User: A lysine on a helix of bacterial phospholipase A2, next to a stretch of alanines, is ringed by the CDR3 loop of a designed nanobody. How do the two proteins meet?

Target: MKMLTLIGATLISMGAVASDKGLADFTTDGCSMFPDGTPEQPTLWQNCCVLHDIAYWQGGSFQQRLQADKALAACVTALGKLDLAKVMFAGVRVGGSPYLPTSYRWGYGWAFPRGYKVVSDIERTQINAKLKHVSHIKILDVTEAVQ

Starting nanobody: QVQLVESGGGLVQAGGSLRLSCAASGRIDSRYAMGWFRQAQGKEREFVATIRWSDGSTYYTNSVKGRFTISRDDATNTVYLQMNSLKPEDTAIYYCAAIPLYGLYDSDDLDDLFYWGQGTQVTVSS

Predicted starting complex, target first:
Amino acid sequence: MKMLTLIGATLISMGAVASDKGLADFTTDGCSMFPDGTPEQPTLWQNCCVLHDIAYWQGGSFQQRLQADKALAACVTALGKLDLAKVMFAGVRVGGSPYLPTSYRWGYGWAFPRGYKVVSDIERTQINAKLKHVSHIKILDVTEAVQ
Amino acid sequence: QVQLVESGGGLVQAGGSLRLSCAASGRIDSRYAMGWFRQAQGKEREFVATIRWSDGSTYYTNSVKGRFTISRDDATNTVYLQMNSLKPEDTAIYYCAAIPLYGLYDSDDLDDLFYWGQGTQVTVSS
């Protein structure tokens, strides 16, 4: 049933332990706990969430997570959704802990546990290689904002 | 710090036009969106329009589409709001905003996401 499939954290946790040697391919389903837009514009803020997912997939320090979460709020606010931006910010501050083995945790591209480990130069090389491959698939706006 | 100076507000009859300007101190670059919010008496501040500095993409609230146009002058760090076919319901204080879309933020709350101007009154009489 949907409850069993929504416990993806269990499957991801087991997979993360098995693949702790490297960075998983980037994946995103847009806004995890939120719609990607309105009924009239169903992907209106989807890119905001994809950019946020790129940051979360990579991981990093506590301050970098805060900066990513605030950037999400700024992105959504710039599309005119100030109240939604506040709700989304609160949600990711609570729900994005790197200490819980969720599919959307800070650092979810790496094996759990990782915590707030700073991205090394070697790890940056892996990140850049995988993002280059993703940008060939139609997420061009994402790469521009990840500076 | 970014400081914003608005101008162009005033009294106008319904059906008329006004052009708001907002000049930013310092260089506005690809990090930013700039735009306009408005607050009518007794109401909460609402979004009007934004322009993304990196590519010029624009977004409008539905009630102003086709009547208002946001534009920019990169050389002078200035954003404009051309308001045509004004209606009494457009009466509000209009606030310029600069919104850094990424980079380093100084606090853990959302109060520092925006740089706001002081506001300029637009009054549309019937």

Advisor: That lysine is K70, numbering each chain sequentially rather than by antibody convention. It hydrogen-bonds to the backbone of binder S107 and D109 and forms a salt bridge with D112. Hydrophobic binder residues cover the target's nearby A73, A74, T77, A78 and L79. All structures and binding effects here are a prediction model's presumably reasonable guesses, not measurements.

User: What does L113I do in the binder's CDR3?

Advisor: It is predicted to strengthen binding, so this mutant becomes the parent, the design that mutations build on. Isoleucine keeps leucine's packing against target K70 and A73 but loses A74, while binder S107 gains a hydrogen bond to K70. The benefit may come from the loop settling around the lysine.

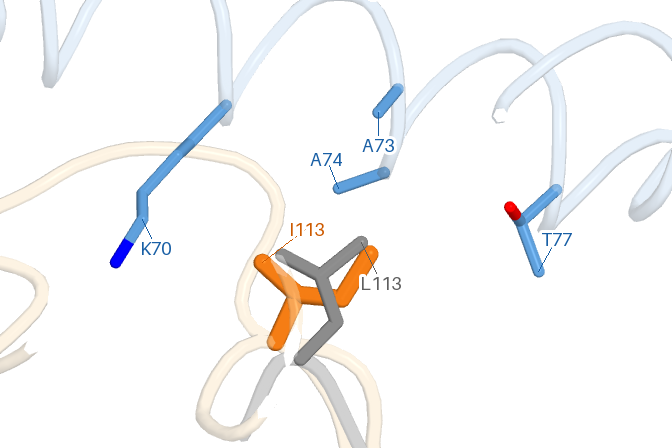
L113I beside target K70, A73, A74 and T77, with the old side chain gray, the new one orange and target residues blue. These views use one predicted model apiece and draw its polar contacts as dashes; the description keeps to bonds found in a majority of the models.

User: And Y105F, in the same loop?

Advisor: It is expected to hurt badly, and the parent stays. Tyrosine lies against target Q67, K70 and A71, with its backbone hydrogen-bonded to Q67. Only a hydroxyl is removed, yet the mutant cannot be placed reliably, leaving no contacts to explain the drop.

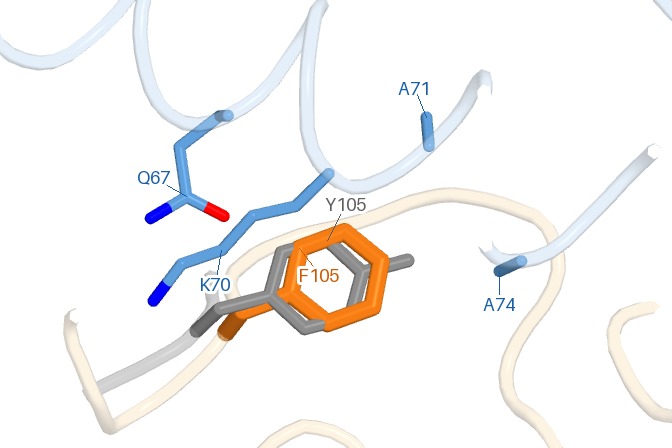
Y105F with target Q67, K70, A71 and A74.

User: What about I99V, near the start of CDR3?

Advisor: Predicted binding weakens, so isoleucine stays. It covers target A74 and A78, whereas valine reaches only A74. Alanines protrude so little that the longer side chain may fill the space better.

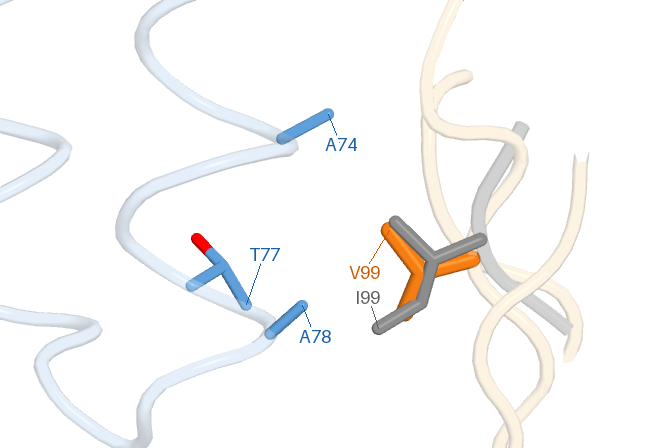
I99V with target A74, T77 and A78.

User: How does L104D in CDR3 fare?

Advisor: It is expected to help and is carried forward. Leucine rests against target Q67, which aspartate only grazes. No new contact explains the gain, though a charged group may suit this polar spot better than a greasy one.

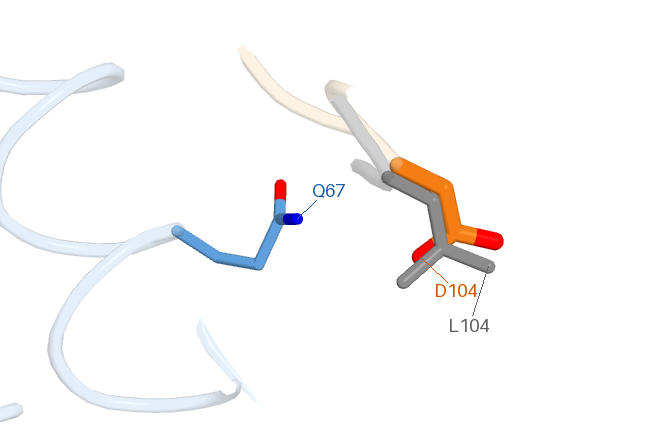
L104D with target Q67.

User: And G103E next door?

Advisor: It is predicted to weaken binding sharply and is dropped. Glycine just brushes target Q67 and A145, and the mutant has no dependable binding position. The loop may need glycine's flexibility or lack room for glutamate.

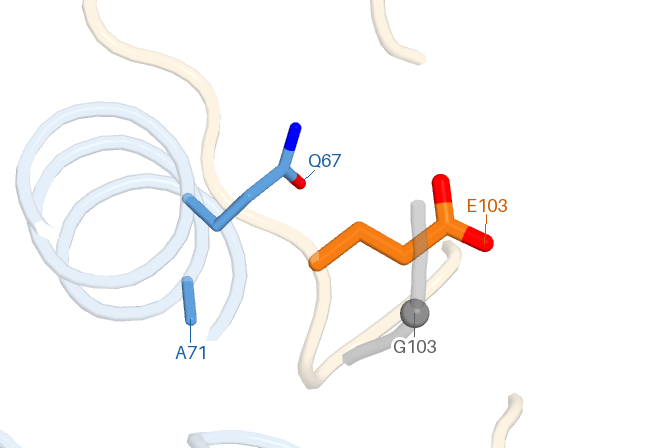
G103E laid onto the parent's pose, with target Q67 and A71.

User: What about Y59V/L101F/S107Y/L110D, across CDR2 and CDR3?

Advisor: Together they are expected to hurt greatly, and none is kept. In the parent, Y59 meets target L79, L101 skims the alanine stretch, S107 hydrogen-bonds to K70, and L110 nestles against A73, K86 and F89. No trustworthy complex emerges for the mutant. Putting a charge in L110's largely nonpolar niche could be costly, but no single mutation can be blamed.

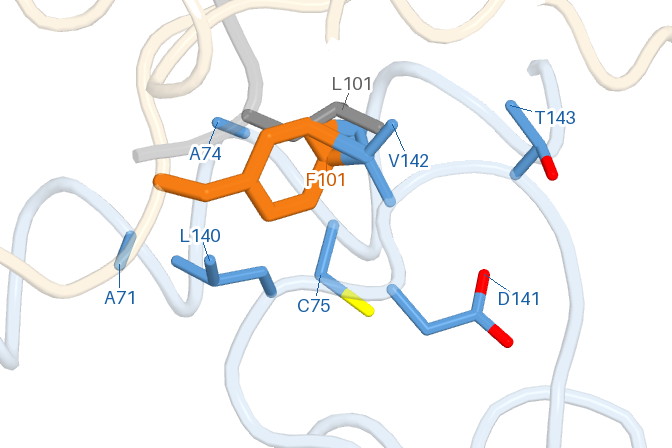
L101F with target A71, A74, C75 and L140 through T143.

User: What does Y105F do now that the parent carries D104?

Advisor: It is predicted to weaken binding, so tyrosine remains. This time there is a pose to inspect: phenylalanine keeps the backbone hydrogen bond to target Q67 and the packing against Q67 and K70, but loses A71. That loss may account for the cost in this parent.

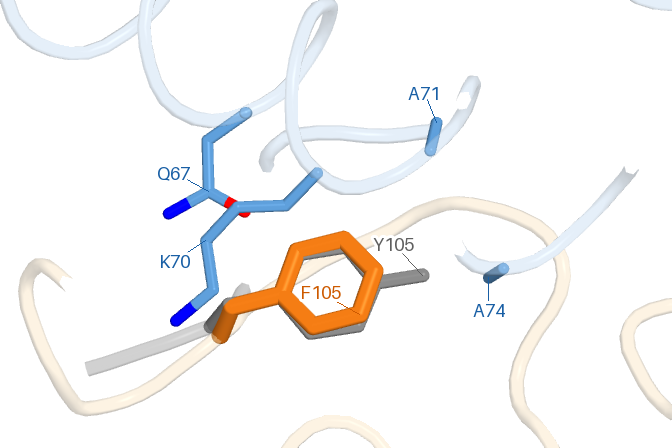
Y105F beside target Q67, K70, A71 and A74.

User: And Y105E?

Advisor: This is also expected to hurt and is set aside. The nanobody docks differently, with glutamate away from target Q67, K70 and A71 and only faintly touching target Y99 and Y116. An aromatic ring here may help seat the loop.

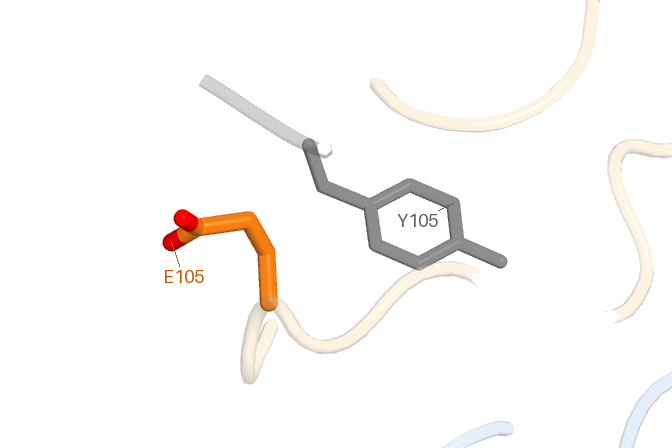
Y105E, with the parent laid onto the new pose and no target residue near enough to draw.

User: What happens with R52F in CDR2?

Advisor: It is predicted to strengthen binding and joins the parent. Arginine has no steady partner, whereas phenylalanine presses against target A78 and L79. Binder framework residue F37 also picks up target T77. The ring plausibly suits this hydrophobic patch better than a flexible, charged chain.

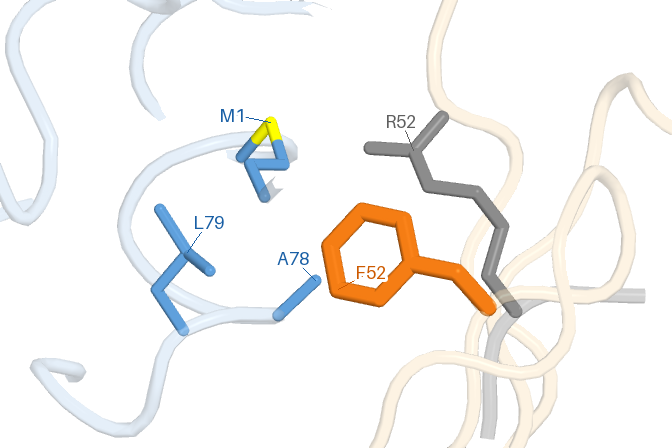
R52F with target M1, A78 and L79.

User: How does I99V fare on this parent?

Advisor: It is again expected to hurt, so I99 stays. Valine now retains both target A74 and A78, but binder I113 loses K70. Meanwhile, binder F47 gains target L79, Y105 gains A74, and D108 forms a salt bridge with K70. These contacts do not readily explain the decline, so reach to A78 cannot be the whole story.

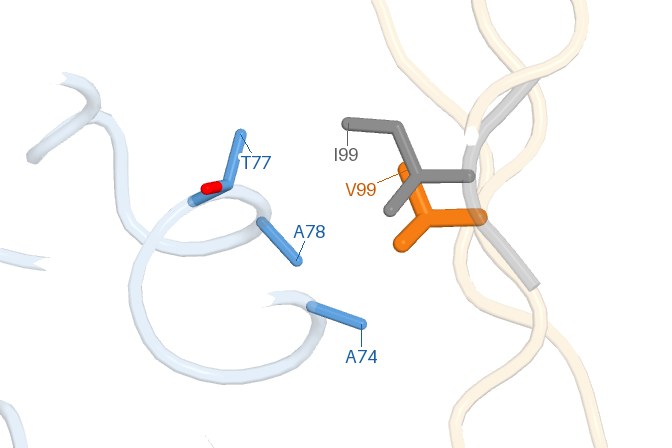
I99V beside target A74, T77 and A78.

User: What about F52R/D55G/D108E/I113L, in CDR2 and CDR3?

Advisor: Predicted binding is much weaker, and the parent stands. Arginine gives up target A78 and L79 for a glancing touch on V142, and binder F37 loses T77. Position 55 has no steady contact either way. Binder E108 gains target L66, L113 trades K70 for A73, and L101 gains A74. Undoing two earlier favorable mutations probably contributes, though the effects are not separated.

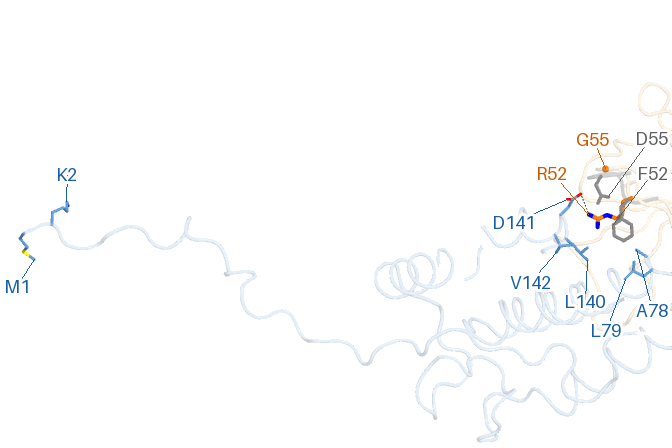
F52R/D55G with target M1, K2, A78, L79 and L140 through V142.

User: And L101I/G103S/Y105H/D108N, all in CDR3?

Advisor: The set is expected to hurt severely and is discarded. The parent's L101, G103 and D108 touch the target only lightly, while Y105 sits against target Q67, K70 and A71. The mutant finds no reliable placement. Replacing the glycine or the large ring might unsettle the loop, but the cause is unresolved.

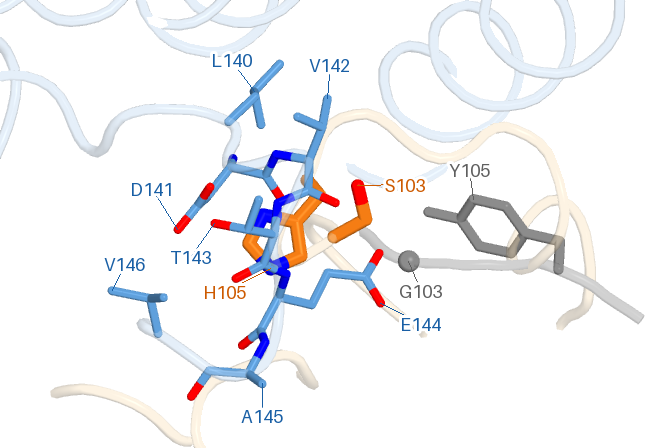
Y105H/G103S laid onto the parent's pose, with target L140 through V146.

User: And P100K/L101I/Y105F/I113M, also in CDR3?

Advisor: This mutant is predicted to strengthen binding and becomes the parent. K100, like proline, hardly meets target A74, but I101 turns light touches into packing against A71, A74 and L140. F105 keeps K70, leaves Q67 and A71, and moves its backbone hydrogen bond to Q63. M113 covers A73 and A74 instead of K70 and A74.

Elsewhere, binder F47 gains target L79, F52 gains L140, and D55 hydrogen-bonds to the backbone of I139, while F37 loses T77. Engaging the target's I139 and L140 loop may be the advantage, but no single mutation earns the credit. Y105F, unfavorable alone, may fit these neighbors better or simply be outweighed.

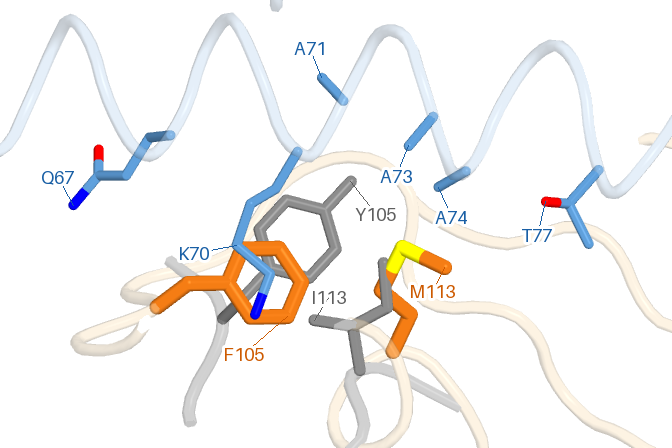
Y105F/I113M with target Q67, K70, A71, A73, A74 and T77.

User: What does S107D do in CDR3?

Advisor: Predicted binding is essentially unchanged, so serine stays. Aspartate keeps the backbone hydrogen bond to target K70 and adds a salt bridge to it, and binder L110 also reaches that lysine. With binder D112 already paired to K70, another charge may only just repay the cost of shedding water.

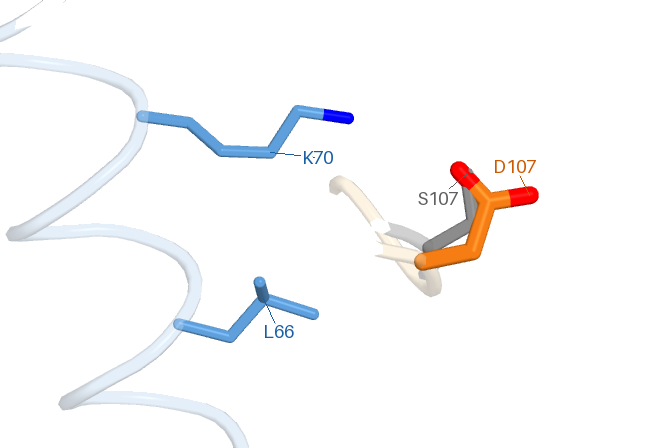
S107D with target L66 and K70.

User: And M113Y, further along the loop?

Advisor: It is expected to hurt heavily, and methionine is retained. Methionine fits against target A73 and A74, while the tyrosine mutant yields no credible pose. Leucine, isoleucine and methionine all pack here, which suggests that a rigid ring is too bulky.

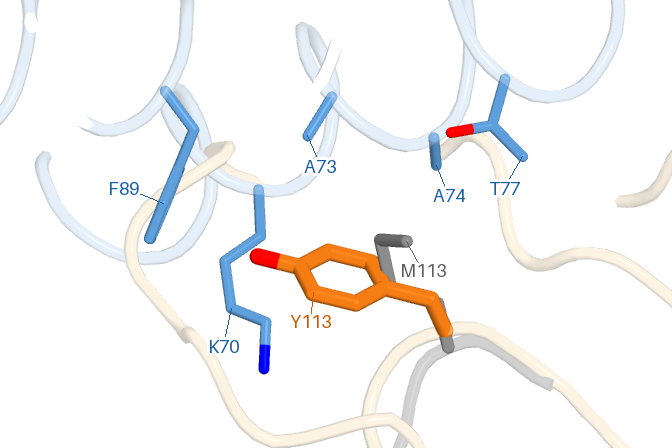
M113Y laid onto the parent's pose, with target K70, A73, A74, T77 and F89.

User: Which design comes out best overall?

Advisor: The one carrying R52F/P100K/L101I/L104D/Y105F/L113M relative to the start. It is predicted to bind far more strongly than the starting nanobody, and its interface is modelled with confidence.

Final nanobody: QVQLVESGGGLVQAGGSLRLSCAASGRIDSRYAMGWFRQAQGKEREFVATIFWSDGSTYYTNSVKGRFTISRDDATNTVYLQMNSLKPEDTAIYYCAAIKIYGDFDSDDLDDMFYWGQGTQVTVSS

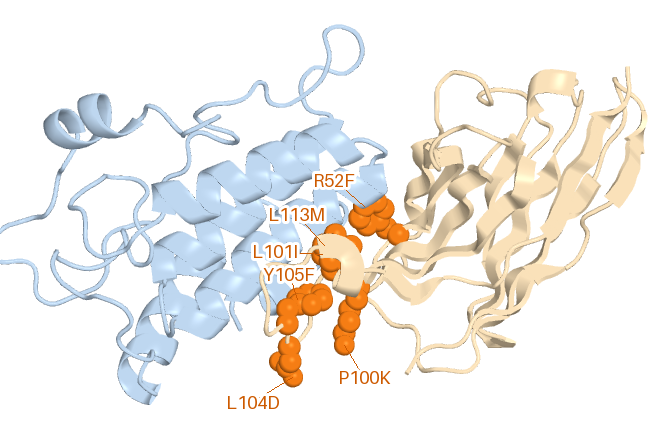
The final complex, with the target pale blue, the binder pale orange and side chains that differ from the start as orange spheres.

User: What does this target want from a binder?

Advisor: The predictions favor polar partners around target K70 and hydrophobic cover beside it. The binder's backbone at 107 and 109 and the acid D112 hold the lysine. Aliphatic side chains at 99, 101 and 113 cover the alanine stretch, L110 meets target A73, K86 and F89, and F114 meets T77. Aromatics at 47, 52 and 59 gather around target L79, while binder F52, D55, I101 and Y102 extend the interface to the I139 and L140 loop.

They also favor glycine at binder position 103, aspartate over leucine at 104, and tyrosine or phenylalanine at 105, depending on the surrounding sequence. They argue against shortening I99 to valine, placing glutamate at 103 or 105, or putting tyrosine at 113, and an extra salt bridge from 107 to target K70 brings no expected gain.